# Reading mutations at a nanobody interface

The target was a CdiI immunity protein domain-containing protein from Spirulina: MSLPPEYESLYSFLCAEFAEADLEGLTDEAVLLNCLEPQLQQWHRTVITQGKAALAAEPFPWEAIADYANRYFETEMEARAWLTQVLNGLEQHLESSY

The starting nanobody was: DVQLVESGGGLVQPGGSLRLSCAASGDISSFPLMGWYRQAPGKQRELVATIYPDGAAKYADSVKGRFTISRDNAKNTVYLQMNSLRPEDTAVYYCNAKVHRPGGGVENYWGQGTLVTVSS

Folding the sequences together gives this model.
């Protein structure tokens, strides 16, 4: 079975990059630095597009985001802030690449 | 539960080519990532290539331009095309699947490995 279609790349990204970060001793900033891979720039742009769409959705799918990223949030607001920071960091790295 | 079966290894001359296959079966509905790792004698297992469910791929620097990872979703199979092989590529190659489980994070599944020997 595939991931849910409207956020497939977002969920794949969260699972691949963030879900094991605590076990590897990586901060969220370190994870984002490891995402600087020129081969994946277009895929990362798709992740950003889907992440922004998820943030605009009603309801915001924050339980799924938490689950795929293996993160705990006490409130929806915390999840929104976390995802916003992740997407901003990823977008900033893409805009900085030469 | 997930089972991974690699095939396609063998002995090849430097400059030759091999194509590895990894057939996945079982409960694979939620895994986001498949890839190939390799382990040479006396060394740590290292990442070779990663493929995402939507087909995006990344490679270790040592294999870029020579190896290509691909996926056939109809067969639940991931391939590694290895061209321009060098003696340094000699290793046991392992297929990996990272499977997301609701509430449980990521589970890693490994195949038993397939040996690639590059020697004149």
């Amino acid at each position: 079975m595939s991931l849910p279609p409207e956020y497939e790349s977002l969920y794949s990204f969260l699972c691949a990059e963030f879900a094991e970060a605590d076990l590897e001793g990586l901060t969220d900033e370190a994870v984002l630095l490891n995402c600087l891979e020129p081969q994946l720039q277009q895929w990362h742009r798709t992740v950003i597009t889907q992440g922004k769409a998820a943030l605009a959705a009603e309801p915001f799918p924050w339980e799924a985001i938490a689950d795929y990223a293996n993160r705990y949030f006490e409130t929806e607001m915390e999840a929104r802030a976390w995802l916003t920071q992740v997407l901003n960091g990823l977008e900033q790295h893409l805009e900085s690449s030469y | 539960d997930v089972q991974l079966v690699e095939s396609g290894g063998g002995l090849v001359q430097p400059g030759g080519s091999l194509r590895l296959s990894c057939a996945a079966s079982g409960d694979i509905s939620s895994f986001p990532l498949m890839g190939w790792y390799r382990q040479a004698p006396g060394k740590q297992r290292e990442l070779v290539a990663t493929i995402y469910p939507d087909g995006a791929a990344k490679y270790a620097d040592s294999v870029k331009g020579r190896f290509t990872i691909s996926r056939d979703n109809a067969k639940n199979t991931v391939y590694l095309q290895m061209n321009s092989l060098r003696p340094e590529d000699t290793a046991v190659y392992y297929c990996n699947a990272k499977v997301h489980r609701p509430g449980g994070g990521v589970e890693n599944y490994w195949g038993q490995g397939t040996l690639v020997t590059v020697s004149s």

The site was largely helical. The binder's CDR2 lay against target Ala16, Leu40 and Trp43, while CDR3 met target Cys15, Tyr68 and the acidic Glu20 and Asp67. Numbering runs sequentially along each chain, not by an antibody scheme. Every structure and outcome here is a prediction, with no affinity measurement behind it. Each design was made by mutating the current lead, initially the starting nanobody.

## P53N, K98R and V106K

When it came to P53N, K98R and V106K, predicted binding got worse. In CDR3, Lys98 had formed a salt bridge with target Glu20, and Val106 had rested against that glutamate. The variant gave no reliable pose, so no single mutation could be blamed.

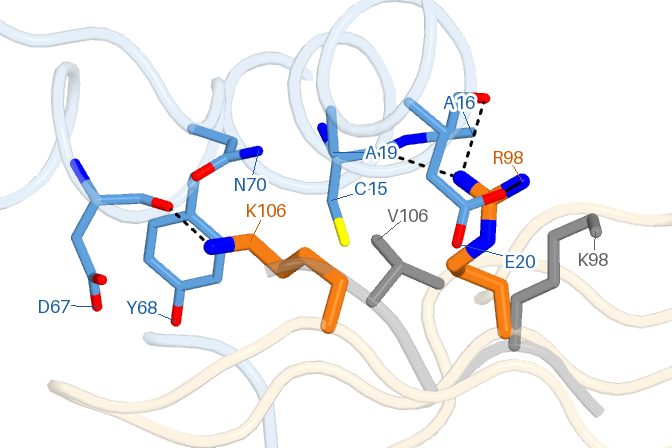
V106K and K98R near target Glu20 and Asp67, with old side chains gray, new ones orange and target residues blue. Here and below, any dashes link polar atoms that lie close in one sampled model; the text counts only contacts that most of the models share.

## Y52V

With Y52V in place, predicted binding was far stronger. In CDR2, Tyr52 had touched target Ala16, Leu40 and Trp43 and hydrogen-bonded to Glu17. Valine kept only Trp43, and the pose shifted. Perhaps the bulky ring had prevented a better overall fit. This became the current lead.

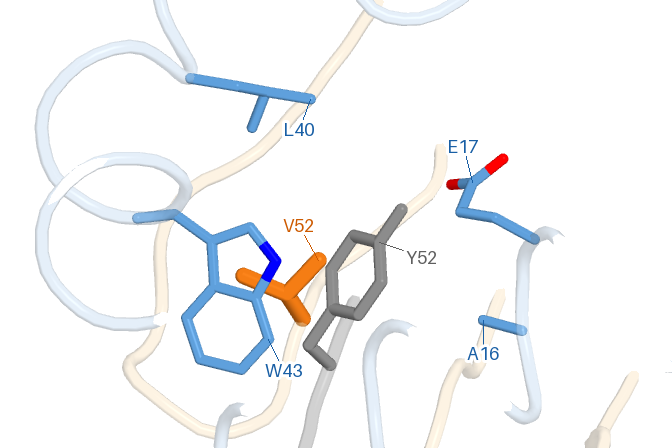
Y52V with target Ala16, Glu17, Leu40 and Trp43.

## V52W, P102D and G103N

The V52W, P102D and G103N variant seemed, in the model, to bind far less strongly. No dependable pose emerged. Tryptophan restored bulk beside target Trp43, aspartate brought negative charge near target Asp67, and asparagine replaced a glycine whose backbone had bonded to Asp67. Any could have hurt.

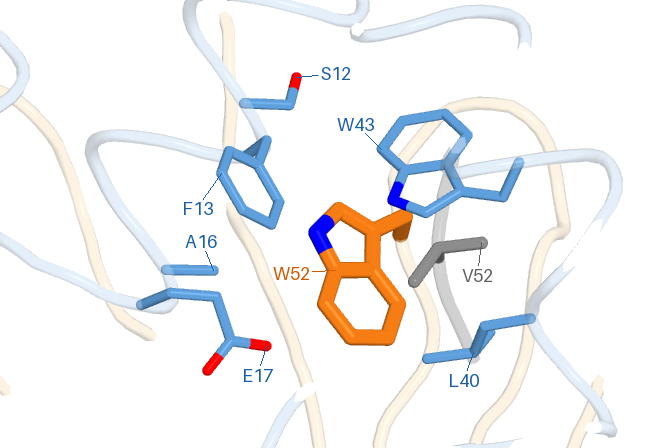
V52W with target Ala16, Leu40 and Trp43.

## K58R and H100N

The predicted summary for K58R and H100N was a neutral change. Arg58 traded contact with target Glu37 for a salt bridge to Glu17 and contacts with Asn34, Cys35 and Leu40. Asn100 kept histidine's packing on target Cys15 and Tyr68 and bonded to the backbone of Asp67 and Tyr68. The added contacts brought no evident gain, and the lead stood.

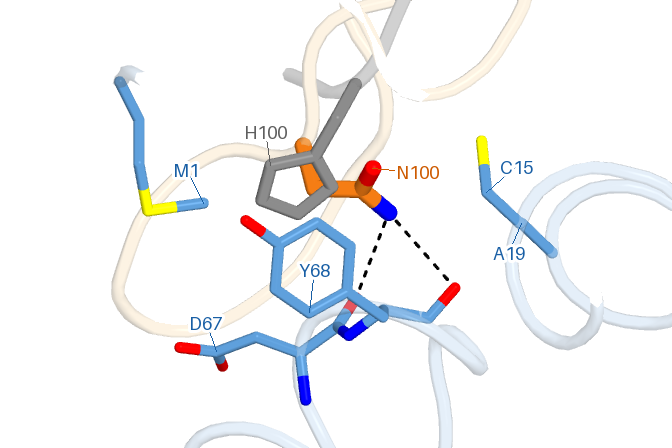
H100N with target Cys15, Asp67 and Tyr68.

## P53V, A56S and G105A

Versus the current lead, the P53V, A56S and G105A variant was probably a far weaker binder, by prediction. Pro53 had sat against target Ser12 and Trp43, whereas Ala56 and Gly105 only grazed the target. Replacing proline and glycine may have reshaped both loops, but the pose was too uncertain to tell.

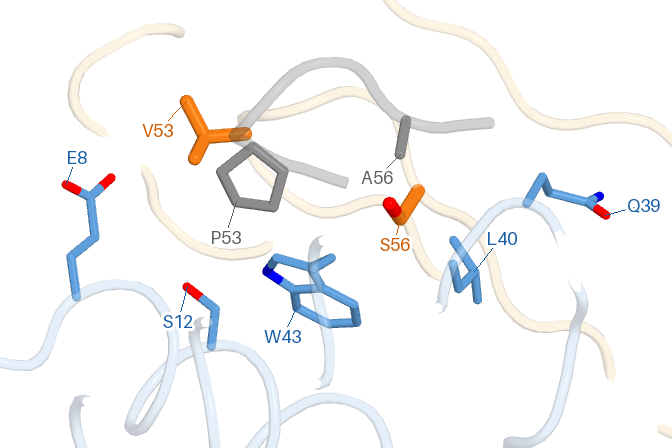
P53V and A56S near target Ser12, Leu40 and Trp43.

## V52I and D54Y

For V52I and D54Y, predicted binding got much worse. Both original CDR2 residues had leaned on target Trp43, and both replacements were larger. Crowding was plausible, though no convincing pose was available to show it.

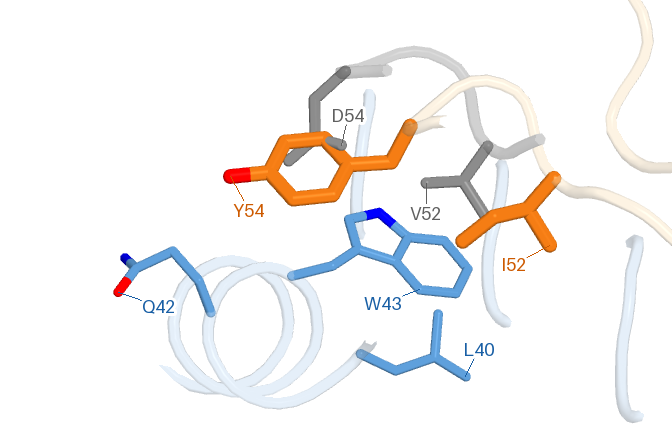
D54Y and V52I with target Leu40, Gln42 and Trp43.

## L33Y, K58Y and G104M

With L33Y, K58Y and G104M in place, computed binding was far weaker. Leu33 in CDR1 had touched target Ala16, Lys58 had met Glu37, and Gly104 had skimmed Asp67. The variant lost a positive charge and gained bulk in every CDR. Its placement was unresolved, leaving the cause open.

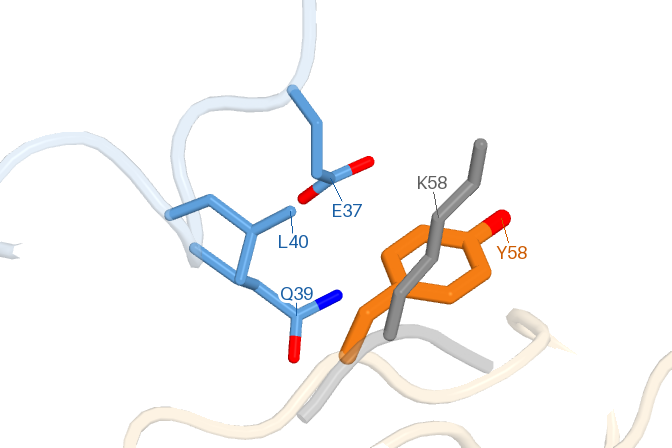
K58Y with target Glu37, Gln39 and Leu40.

## H100F and V106L

The H100F and V106L variant appeared to bind less strongly in the prediction. Phe100 still met target Tyr68 but could not make histidine's hydrogen bond to Asp67, and binder Gly103 lost its bond there too. Leu106 left target Ala19 and Glu20 for Tyr68. Extra hydrophobic surface apparently did not repay those losses.

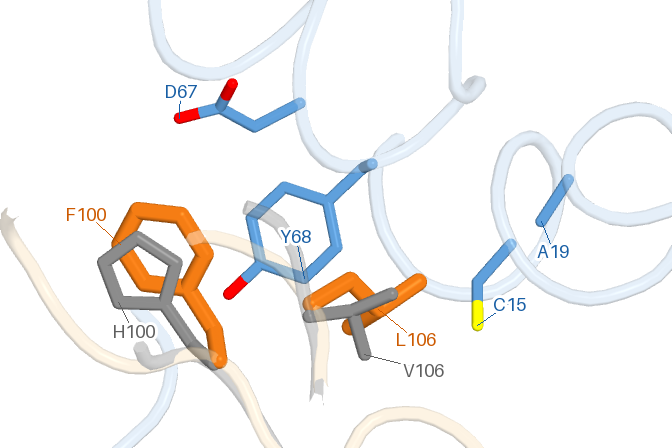
H100F and V106L near target Cys15, Asp67 and Tyr68, with the old binder laid onto the new pose.

## H100N

In summary, H100N alone was predicted to be neutral. Asparagine again retained target Cys15 and Tyr68 and bonded to the backbone of Asp67 and Tyr68, so a small polar residue could apparently stand in for histidine. The result also implied that K58R had added little earlier. The lead was unchanged.

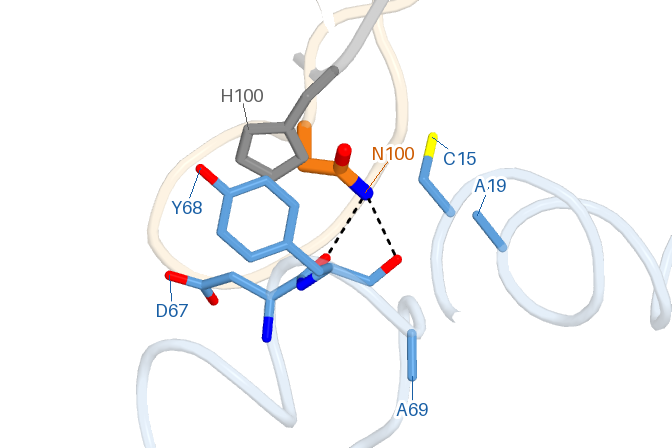
H100N with target Cys15, Asp67 and Tyr68.

## V52F

Against the current lead, V52F was expected to be a far weaker binder. Phenylalanine reached target Ala16 as well as Trp43, but the pose shifted: binder Pro32 lost target Ser12 and Cys15, and His100 lost Cys15. As with tyrosine, a ring here seemed to compromise the wider fit.

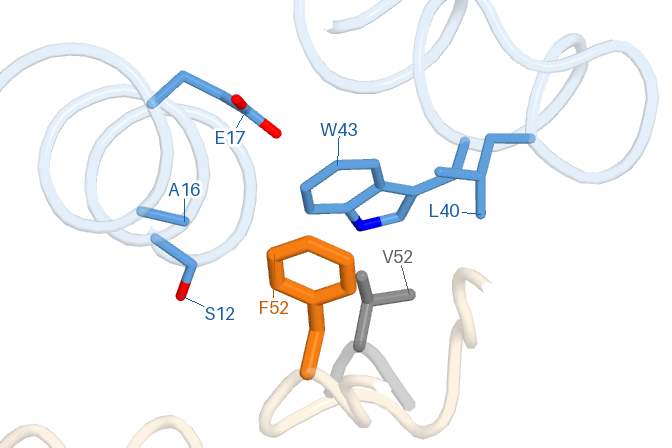
V52F with target Ser12, Ala16 and Trp43.

## S30L, D54V and K58H

As for S30L, D54V and K58H, predicted binding stayed about where it was. Leu30 gave CDR1 a new contact with target Met1, while Val54 and His58 loosened their hold on target Trp43 and Glu37, respectively. Gains and losses may have cancelled, and none of these mutations was kept.

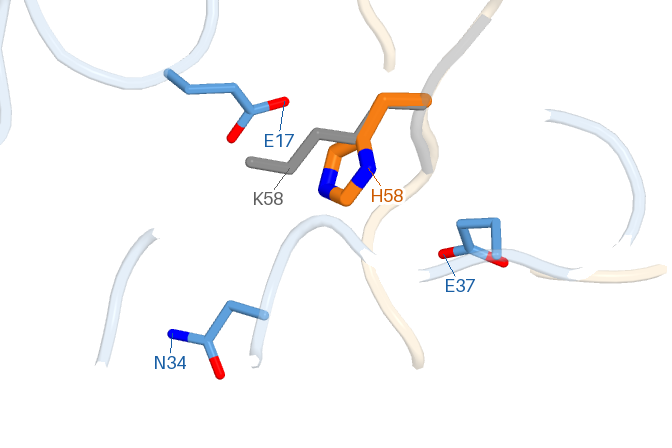
K58H near target Glu17 and Glu37, with the old binder laid onto the new pose.

## K58F

With K58F in place, modelled binding was far weaker. Lysine had lain against target Glu37, and its replacement left no credible pose. Since arginine and histidine had been tolerated in combinations, this acidic patch probably required a polar side chain.

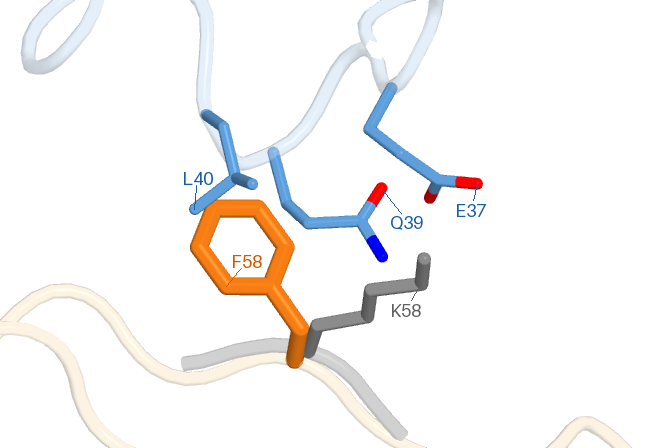
K58F near target Glu37 and Leu40, with the variant laid onto the earlier design's pose.

## L33I, H100L and P102E

The L33I, H100L and P102E variant looked far weaker in the prediction. Ile33 and Leu100 touched more target residues than their predecessors, but position 100 lost its hydrogen bond to target Asp67, and Glu102 hardly engaged. The pose moved, taking binder Pro32 off target Ser12 and Cys15. More local packing again failed to mean a better design.

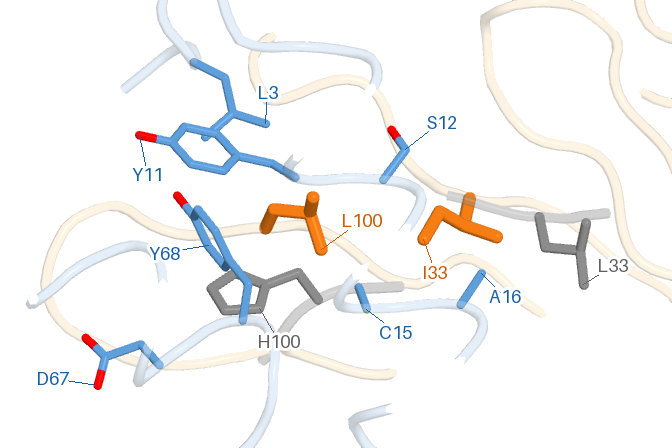
H100L and L33I near target Cys15, Ala16, Asp67 and Tyr68.

## K98S and N108A

The computed verdict on K98S and N108A was a large setback. Together they removed a salt bridge and a hydrogen bond to target Glu20, and no trustworthy pose remained. That carboxylate probably needed a partner, though the two losses were not separated.

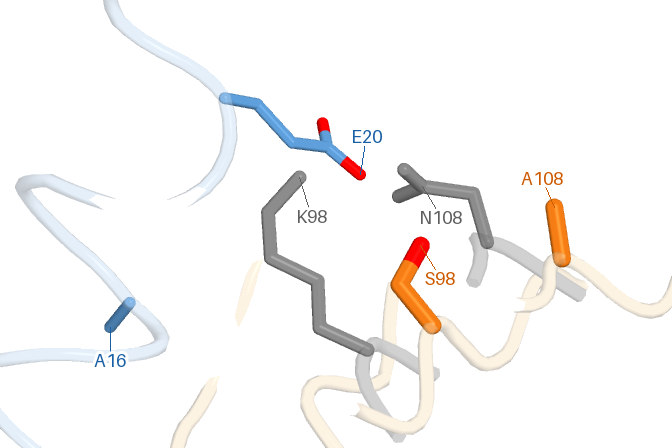
K98S and N108A with target Ala16 and Glu20.

## P53S, H100N and N108S

Versus the current lead, the P53S, H100N and N108S variant was predicted to be the stronger binder. Ser53 gave up proline's contact with target Trp43 but hydrogen-bonded to Glu8 and Ser12. Asn100 rested on target Tyr68, and Ser108 only brushed Glu20. The new hydroxyl was an attractive explanation, but P53S was never tested alone. All three entered the lead.

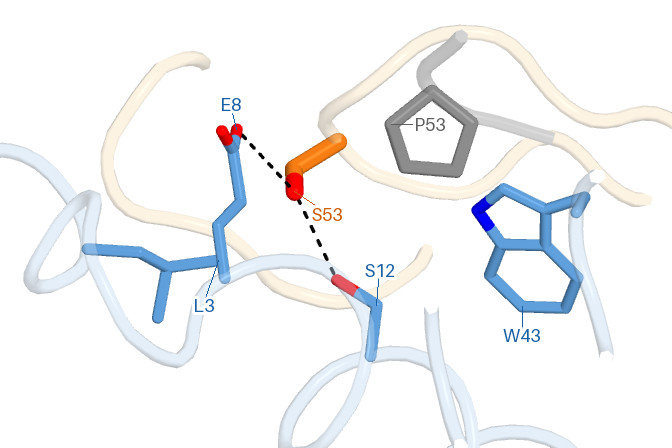
P53S with target Glu8, Ser12 and Trp43.

## V52F and V106T

When it came to V52F and V106T, predicted binding got much worse. Phe52 added target Ala16 and Leu40 to valine's contacts. Thr106 touched only target Ala19, losing valine's packing on Cys15 and Tyr68 and its backbone bonds to Asp67 and Asn70. V52F had already been damaging alone, so threonine's share was unclear.

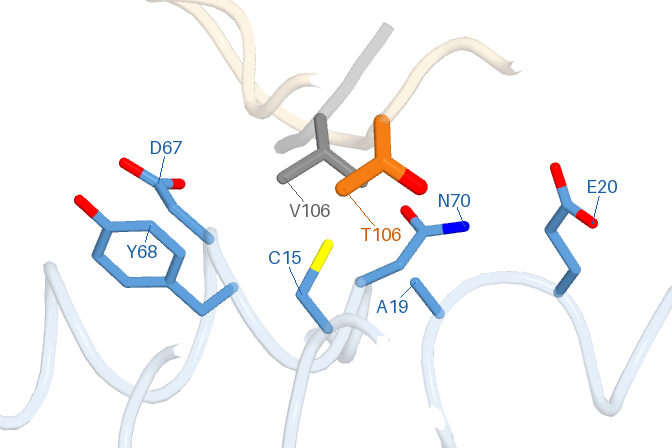
V106T with target Cys15, Ala19, Asp67, Tyr68 and Asn70.

## L33F and G104Y

With L33F and G104Y in place, predicted binding was stronger. Phe33 covered target Ala16 as leucine had, while Tyr104 lost glycine's backbone bond to target Asp67 and made only glancing contact. Elsewhere, an unfavorable approach between binder Asp54 and target Glu8 disappeared. The mutated residues' own contacts did not explain the gain. Both were carried forward.

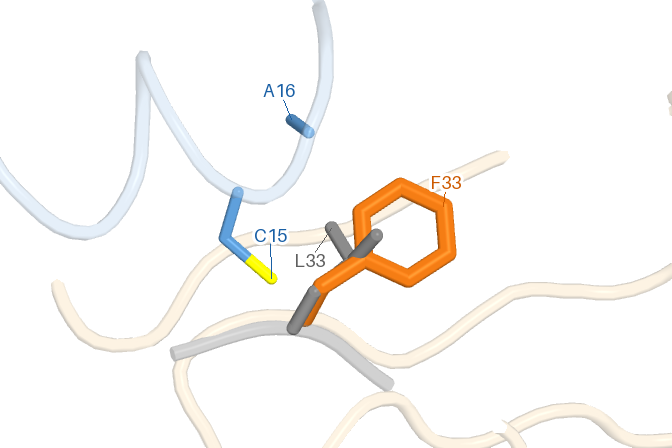
L33F with target Cys15 and Ala16.

## S53D

The S53D variant appeared, by computation, to bind far less strongly. Aspartate lost serine's hydrogen bonds to target Glu8 and Ser12 and placed a negative charge beside Glu8. Repulsion and the lost bonds were the likely causes, and Ser53 was retained.

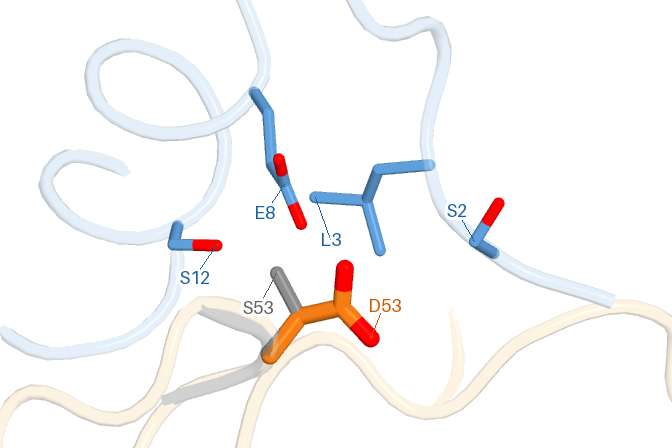
S53D with target Leu3, Glu8 and Ser12.

## The final design

The best design carried L33F, Y52V, P53S, H100N, G104Y and N108S. It had a confidently modelled interface and was predicted to bind far better than the start.

Its sequence was: DVQLVESGGGLVQPGGSLRLSCAASGDISSFPFMGWYRQAPGKQRELVATIVSDGAAKYADSVKGRFTISRDNAKNTVYLQMNSLRPEDTAVYYCNAKVNRPGYGVESYWGQGTLVTVSS

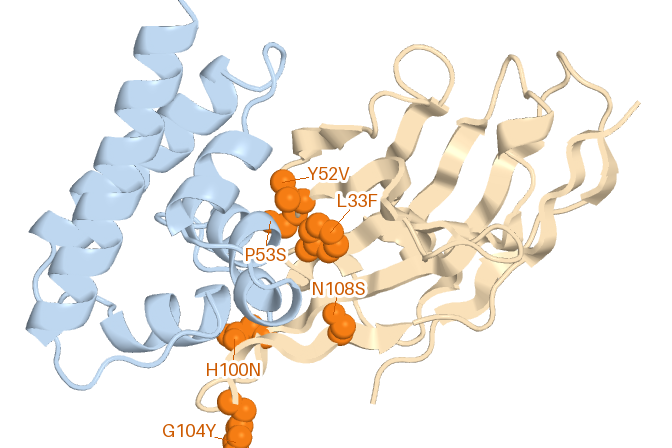
The whole final complex, with the target pale blue, the binder pale orange and side chains differing from the start as orange spheres.

## What this target wanted

In CDR2, the predictions favored compact valine at 52 against target Trp43, serine at 53 bonding to target Glu8 and Ser12, and a polar, preferably basic, residue at 58 near target Glu17 and Glu37. In CDR1, Pro32 and a hydrophobic residue at 33 covered target Ser12, Cys15 and Ala16.

In CDR3, they favored Lys98 and a polar residue at 108 facing target Glu20, histidine or asparagine at 100 against target Tyr68, and Val106 on target Cys15. Backbone bonds from Gly103, Gly105 and Val106 held target Asp67.

The clearest things to avoid were aromatic rings at 52, aspartate at 53 and phenylalanine at 58. Hydrophobic replacements at 100 and stripping Glu20 of its partners also fared poorly, although only in combinations. Throughout, the predictions rewarded overall fit and matched polarity more than added contacts.